Our target is the COX assembly mitochondrial protein from Endopterygota, the insects that undergo complete metamorphosis. The site is a largely helical surface where aromatic side chains lie among glutamates, and the binder is a nanobody.

Here is the target: MSLEQQPAVDPHNPHGLGDPNDTRLRKVEREVLIPKIMRDRAKTEFCSKEVADFQECCKASSILMVATCRKQNSALKECLTQWYQNEAFKEECKQIYLQERADYRSTGIPKKHRLEKL

And here is the starting nanobody: QVQLQESGGGLVQPGSSLRLSCAASGFYIELYNMHWVRQAPGKGPEWVSIIGYLDGKTNYATSVKGRFSISRDNPSKTLYLQMNSLRPEDSAVYYCAREKGPSRDLSPGLAGIAYRGQGTQVTVSS

Modelled complex:
């Protein structure tokens, strides 16, 4: 190390968080993080009716929810499985994750702090 | 970034056919209900057609049923409107549109539309 002054920003690793333009995925990203996005989006965007129907039934049934709400649970599972198996949905969720990771790597600002700027 | 760009409009004679295209970017069109909407000068927007997410079931406004056909090509992210037997009352700016989120309701109407393109002009005149 010959100089105290360093390049201000490395465009391939501007905050020591990784290359914003890299699209490679680590195992935890493929097996945990992207599937979490898929579950959250499927529940809130595509199967919200089935989630609400199951939740409403569970409120009414307090103790034996799974046995009492079997139809609602089966409808929810069927809806979620349809989306988990859809290749376009998987790819869209992968691209959402990659964009969020790229934003984090390029700015150093976690997603939760950026939501207030919208 | 959801973007929609219509093309294929023009000036045509009554009875002619025209195919509109809508290039989508930033999303996969098969995951959402997609619409065509039109707006003639001095009028409010009029819903024209819908193609449903995944299964591609369609519905049409009564004024265009039997003459217009909505379709999509998922690999190219392109939505189409084939317009046959065009009439002067079909003259309008045509917009493709996407719903905010999925819905199983394919009923006529503008409810749930959150994104549209800049439109393409269709003029049917002798």
């Amino acid at each position: 190390m010959s100089l105290e002054q360093q390049p201000a920003v490395d465009p391939h690793n501007p905050h020591g968080l990784g290359d914003p333009n890299d699209t490679r995925l680590r195992k935890v990203e493929r097996e945990v993080l992207i599937p979490k996005i898929m579950r959250d989006r499927a529940k809130t965007e595509f199967c919200s009716k089935e989630v609400a129907d199951f939740q409403e039934c569970c409120k009414a049934s307090s103790i034996l929810m799974v046995a009492t709400c079997r139809k609602q649970n089966s409808a929810l599972k069927e809806c979620l499985t349809q989306w988990y198996q859809n290749e376009a949905f998987k790819e869209e969720c992968k691209q959402i994750y990659l964009q969020e990771r790229a934003d984090y790597r390029s700015t150093g600002i976690p997603k939760k702090h950026r939501l207030e700027k919208l | 970034q959801v973007q929609l760009q219509e093309s294929g409009g023009g000036l045509v004679q009554p009875g002619s056919s025209l195919r509109l295209s809508c290039a989508a970017s930033g999303f996969y069109i098969e995951l959402y209900n997609m619409h065509w909407v039109r707006q003639a000068p001095g009028k409010g927007p009029e819903w024209v057609s819908i193609i449903g997410y995944l299964d591609g079931k369609t519905n049409y406004a009564t004024s265009v049923k039997g003459r217009f056909s909505i379709s999509r090509d998922n690999p190219s992210k392109t939505l189409y409107l084939q317009m046959n037997s065009l009439r002067p009352e079909d003259s309008a700016v045509y917009y493709c549109a996407r719903e905010k989120g999925p819905s199983r309701d394919l009923s006529p109407g503008l409810a749930g539309i959150a994104y549209r393109g800049q439109g393409t002009q269709v003029t049917v005149s002798s």

All structures here are computed, and each gain or loss in binding is a prediction model's assessment of the interface, with nothing measured. Residues are numbered sequentially along each chain, without an antibody scheme.

At the start, the binder's CDR1 lies against the target's Trp83, Ala88, Phe89, Glu91 and Glu92. CDR2 meets Gln82 and Trp83, while CDR3 reaches Glu45, Phe46 and Glu50. We compare each variant with the best design so far, which we call the reference.

We begin with Y28N+L54F. The binder's Tyr28, in CDR1, rests on the target's Ala88, Glu91 and Glu92, and Leu54, in CDR2, on its Gln82 and Trp83. The variant ranks lower, and the calculation cannot place it reliably. Losing the broad ring at 28 could be responsible, as could crowding at 54.

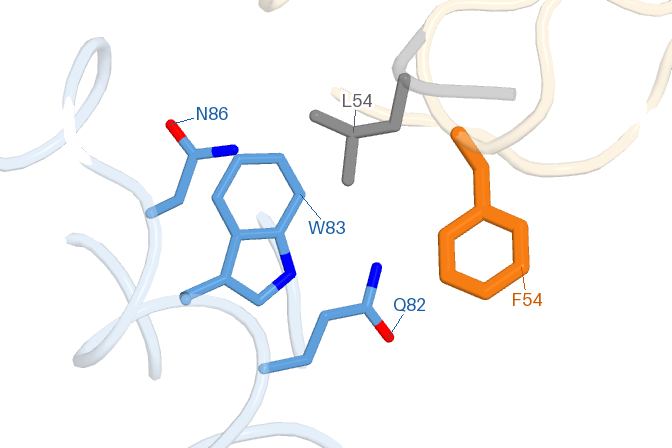
L54F, overlaid on the reference pose, with the old side chain in gray, the new one in orange, and the target's Gln82, Trp83 and Asn86 in blue. Each close-up shows one of several predicted models, with close polar atoms joined by dashes; only those that persist from model to model count as bonds in the text.

P102I changes a CDR3 proline that sits against the target's Glu45 and Phe46. The calculation disfavors it, and no dependable pose emerges. A bulkier, branched side chain may fit poorly here.

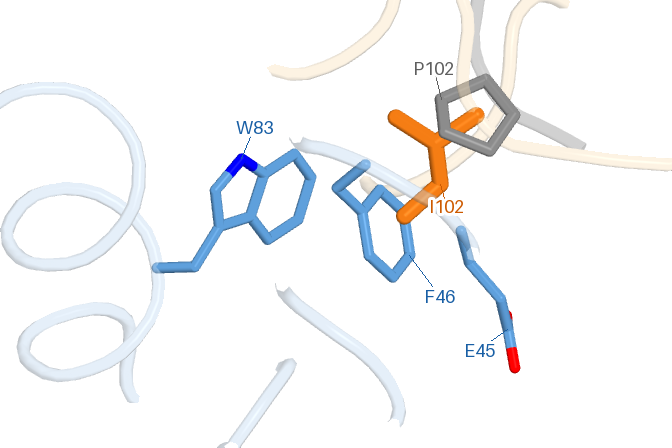
P102I, overlaid on the reference pose, beside the target's Glu45, Phe46 and Trp83.

Y28F+L54N removes the hydroxyl from the ring lying on the target's Ala88, Glu91 and Glu92, and replaces the leucine on its Gln82 and Trp83 with a polar residue. The ranking is about the same. Phe28 keeps all three partners and makes a backbone hydrogen bond to Glu92, while Asn54 retains only Trp83. The hydroxyl seems dispensable here, although the two changes could offset each other.

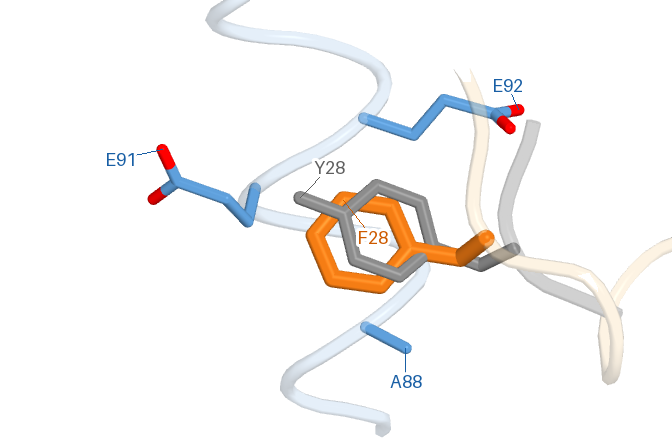
Y28F with the target's Ala88, Glu91 and Glu92.

Y28F+L31Y+Y32D takes that same change at 28 and adds two more in CDR1. Leu31 touches the target's Trp83, Ala88, Phe89 and Glu92, and Tyr32 leans on Glu92 and hydrogen-bonds to it. This combination ranks lower and has no reliable placement. Aspartate would put a negative charge near a glutamate, and tyrosine may be too large at 31, but we cannot separate these effects.

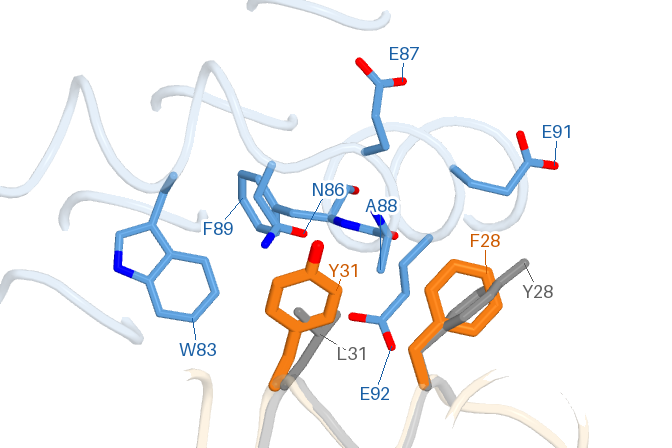
L31Y and Y28F, overlaid on the reference pose, near the target's Trp83, Ala88, Phe89, Glu91 and Glu92.

Now consider L31I, which moves a branch in the side chain touching the target's Trp83, Ala88, Phe89 and Glu92. It ranks higher and becomes the reference. Ile31 contacts three target aromatics, Phe46, Trp83 and Phe89, giving up Ala88 and Glu92, while the binder's Pro102 loses its contact with Glu45. Leucine and isoleucine are alike in size and both hydrophobic, so the gain probably comes from a shape that better fits these rings.

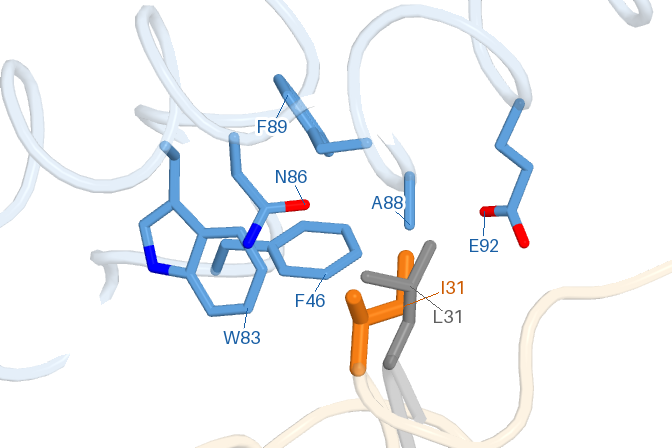
L31I among the target's Phe46, Trp83, Ala88, Phe89 and Glu92.

F27W+L54F enlarges two binder residues: Phe27 in CDR1, which only grazes the target's Glu92, and Leu54, now resting on its Trp83. The pair is disfavored, with no trustworthy pose. Both variants containing Phe54 have lost ground, which suggests crowding, but each carries another change too.

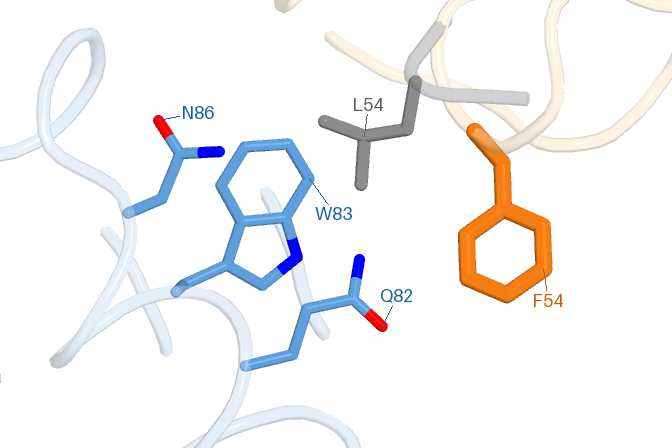
L54F, overlaid on the reference pose, near the target's Gln82, Trp83 and Asn86.

Y28F+L54N returns, this time alongside Ile31. Tyr28 lies on the target's Ala88, Glu91 and Glu92, with a backbone hydrogen bond to Glu92, and Leu54 lies on its Trp83. Here the pair ranks lower. Phe28 loses Ala88, and Asn54 trades Trp83 for a hydrogen bond to Asn86, in a target loop. Elsewhere in the binder, Ile31 gains Ala88 and Tyr53 hydrogen-bonds to Gln82, but Tyr32 stops packing against Glu92. Perhaps the new contacts do not repay the lost packing. Notice that the same changes can fare differently in a different background.

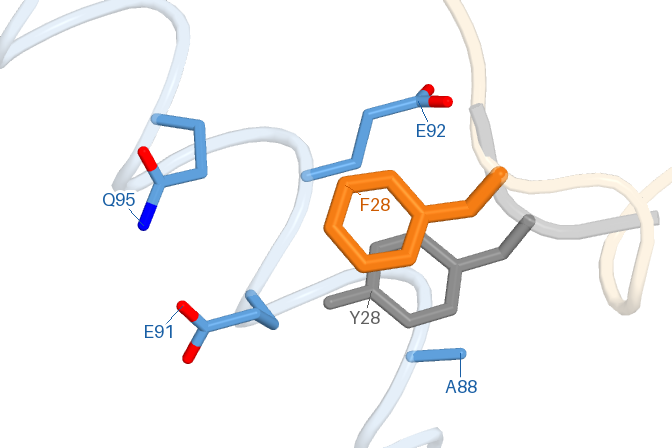
Y28F beside the target's Ala88, Glu91, Glu92 and Gln95.

Y28W puts a larger ring in place of the tyrosine on the target's Ala88, Glu91 and Glu92. It ranks far lower, and its placement is uncertain. Because this change comes alone, we can infer that being aromatic is not enough at 28. The double ring may be too large to lie along this helix.

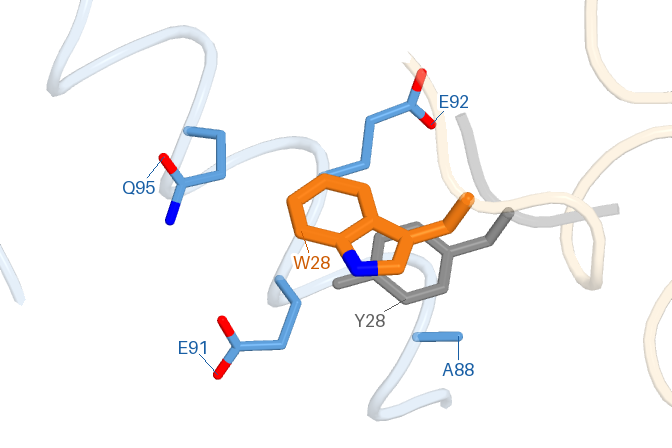
Y28W with the target's Ala88, Glu91, Glu92 and Gln95.

N33G+Y53P+P102G alters all three binder loops. Asn33 has no persistent target contact, Tyr53 rests on the target's Trp83, and Pro102 on its Phe46 and Trp83. The calculation favors this variant, and all three changes pass into the reference. Gly33 has no regular partner either, Pro53 just brushes Trp83, and Gly102 skims Glu45, Phe46 and Trp83. Meanwhile, the binder's Ile31 adds Ala88 and Glu92 to its aromatic partners. Smaller neighbors may let CDR1 settle more closely, though this variant cannot assign the credit.

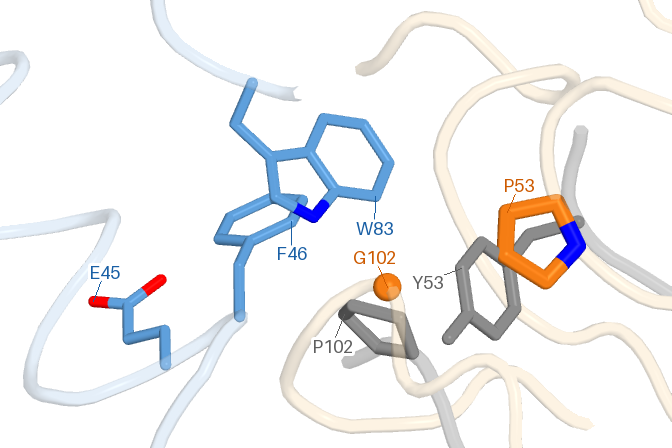
P102G and Y53P near the target's Glu45, Phe46 and Trp83.

Y28K+I31L+G102V replaces the ring on the target's Ala88, Glu91 and Glu92, the isoleucine among its aromatics, and the glycine skimming its Glu45, Phe46 and Trp83. The result is strongly disfavored and lacks a credible pose. Plausibly several costs add up: the flat ring is gone, the less favored isomer returns at 31, and 102 again carries a branched side chain.

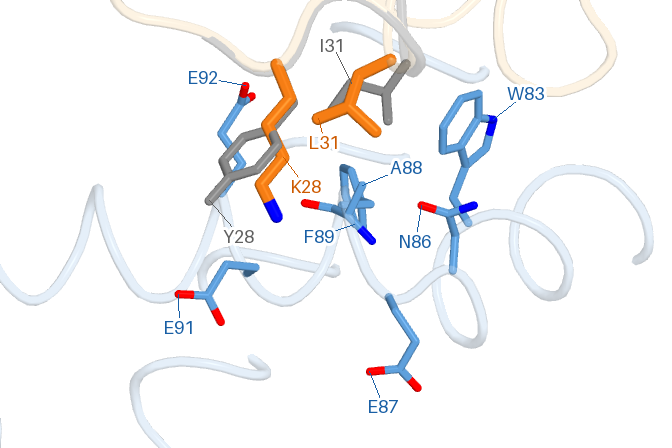
I31L and Y28K, overlaid on the reference pose, near the target's Trp83, Ala88, Phe89, Glu91 and Glu92.

G33N+E99S restores asparagine in CDR1 and removes an acid from CDR3, at positions with no lasting hold on the target. It ranks higher, so we carry both changes forward. Neither new residue makes a consistent target contact, so contacts do not explain the gain. Removing a negative charge might help near a glutamate-rich surface, or either change might affect loop shape.

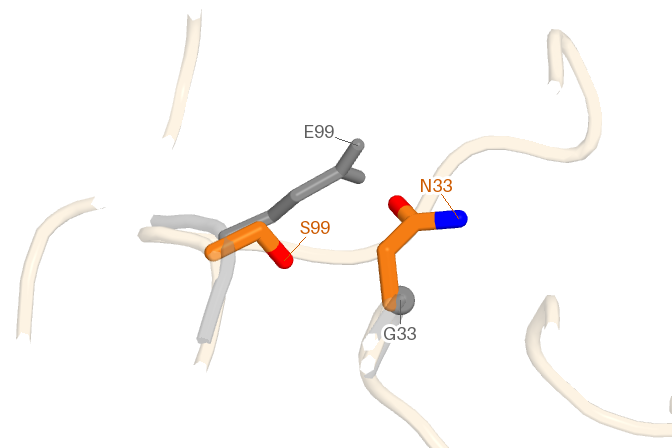
G33N and E99S, with no target residue close enough to draw.

In E30I+R104T, the CDR1 glutamate being replaced rests on the target's Ala88, and the CDR3 arginine by now only brushes its Gln82. This variant ranks below the reference. Ile30 scarcely reaches Ala88, and Thr104 has no stable partner. The cost may lie in looser packing at 30, or in losing a positive charge near an acidic site.

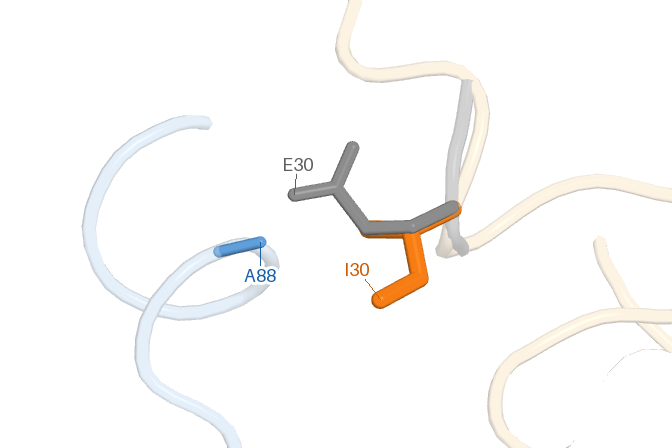
E30I beside the target's Ala88.

Y28R+Y32W+K100L changes the tyrosine on the target's Ala88, Glu91 and Glu92, along with two other binder residues. Tyr32 now hydrogen-bonds to the target's Arg41 and Glu92 and lies against Phe46 and Glu92, while Lys100, in CDR3, rests on its Glu45. The calculation strongly disfavors the trio and finds no convincing pose. Arginine might seem suited to glutamates, but any attraction apparently fails to make up for replacing both tyrosines and the lysine.

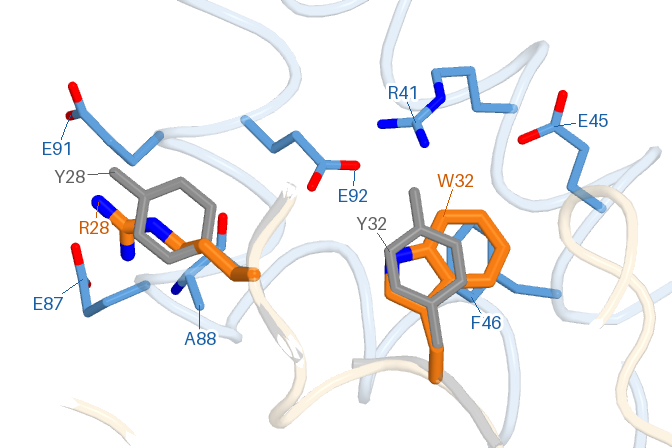
Y32W and Y28R, overlaid on the reference pose, near the target's Arg41, Glu45, Phe46, Ala88, Glu91 and Glu92.

P53Y puts the original tyrosine back in CDR2, where proline now sits against the target's Trp83. It ranks lower. Tyrosine touches Trp83 too, so the partner alone does not explain the difference. This does isolate a preference for proline in this background, perhaps because its compact ring fits the tryptophan or steadies the loop.

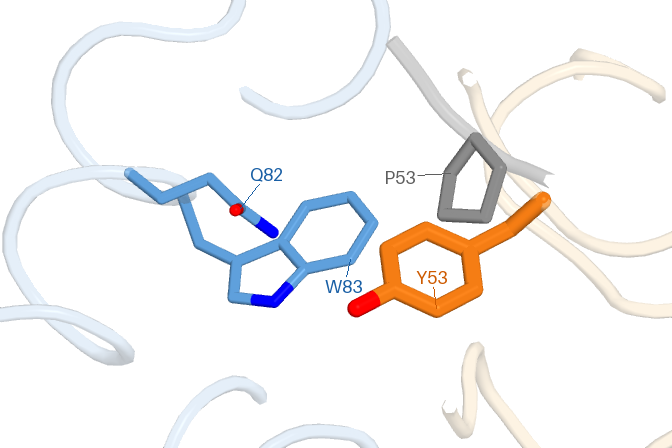
P53Y with the target's Gln82 and Trp83.

L54K introduces a charge where the binder's leucine meets the target's Gln82 and Trp83. The ranking hardly moves, and the reference keeps leucine. Lys54 still lies against Trp83 and hydrogen-bonds to Gln82. Its hydrocarbon stem probably stands in for leucine while its tip finds a polar partner.

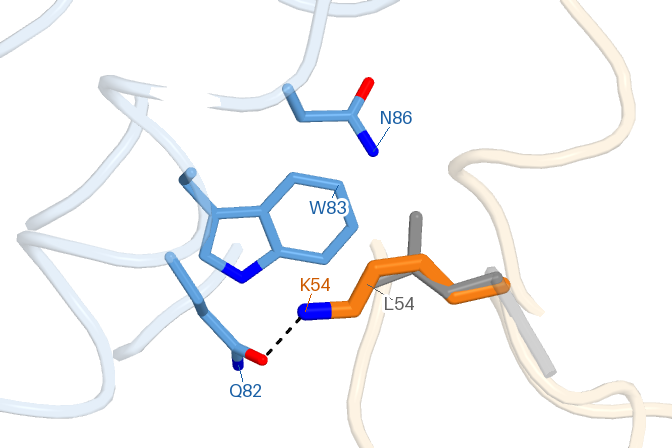
L54K near the target's Gln82, Trp83 and Asn86.

L54N+P108E replaces that same leucine on the target's Gln82 and Trp83, plus a CDR3 proline with no regular target contact. The pair is neither favored nor disfavored, and is not kept. Asn54 exchanges the packing for a hydrogen bond to the target's Asn86, and Glu108 finds no consistent partner. In this background, the exchange appears roughly even.

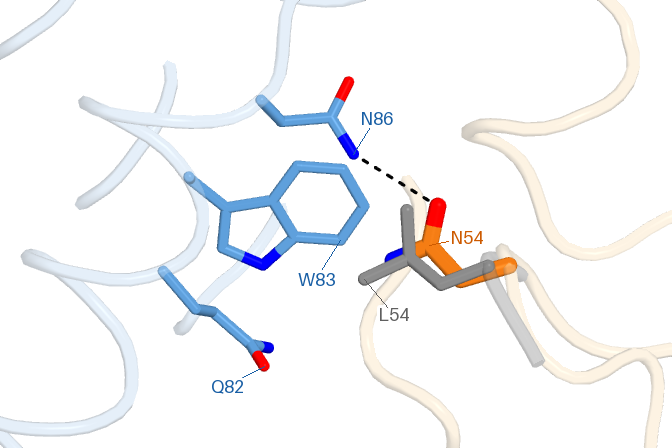
L54N beside the target's Gln82, Trp83 and Asn86.

Y28F+T58K takes the hydroxyl off the ring on the target's Ala88, Glu91 and Glu92, and changes a CDR2 threonine that has no sustained target contact. It ranks about level with the reference, which stays in place. Phe28 preserves the packing and the backbone hydrogen bond to Glu92, and Lys58 picks up no lasting contact. A backbone bond needs no hydroxyl, which may be why either ring serves here.

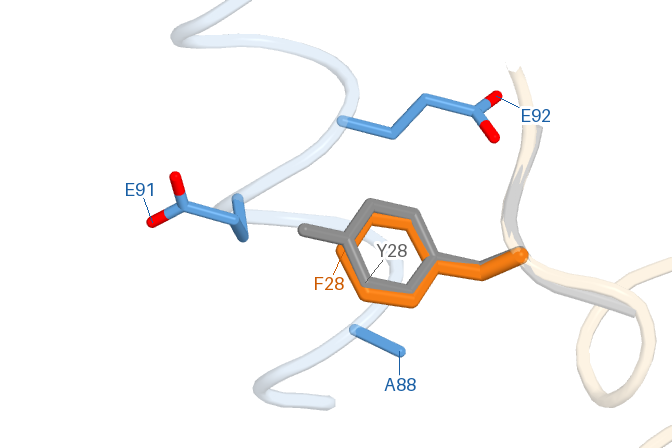
Y28F against the target's Ala88, Glu91 and Glu92.

The best design overall therefore carries L31I+Y53P+E99S+P102G. It ranks far higher than the start, and its interface is predicted with moderate confidence.

Here is its sequence: QVQLQESGGGLVQPGSSLRLSCAASGFYIEIYNMHWVRQAPGKGPEWVSIIGPLDGKTNYATSVKGRFSISRDNPSKTLYLQMNSLRPEDSAVYYCARSKGGSRDLSPGLAGIAYRGQGTQVTVSS

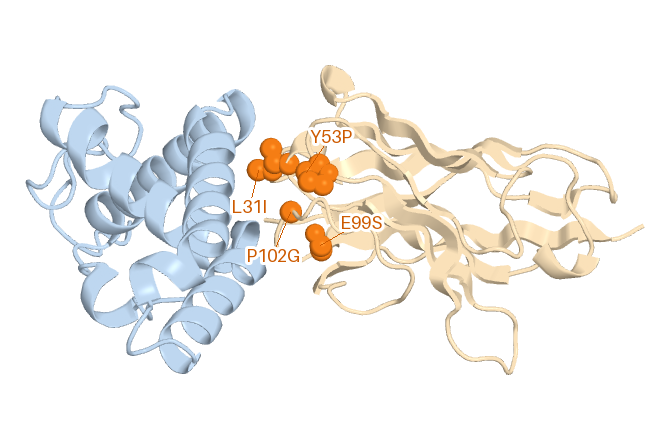
The whole final complex, with the target in pale blue, the binder in pale orange, and the side chains that differ from the start as orange spheres.

So what does this target want from a binder? The predictions favor an interface carried by CDR1. At binder position 31, they prefer isoleucine to leucine against the target's Phe46, Trp83 and Phe89. At 28, they favor a single aromatic ring along the target's Ala88, Glu91 and Glu92, with tyrosine retained and phenylalanine tolerated in some backgrounds. The binder's Tyr32 links the target's Arg41 and Glu92 by hydrogen bonds, while Glu30 rests on the target's Ala88 and Lys100 on its Glu45, though none of these three is tested alone.

Around that core, the predictions favor compact binder residues: proline at 53 and, with less direct evidence, serine at 99 and glycine at 102. Position 54 is more permissive, accepting leucine, lysine and sometimes asparagine. The clearest things to avoid are tryptophan at 28 and isoleucine at 102. The calculation also disfavors the combinations that remove the ring at 28, replace Tyr32 or put phenylalanine at 54. On this surface, better predicted binding seems to come from side chains that fit closely without added bulk.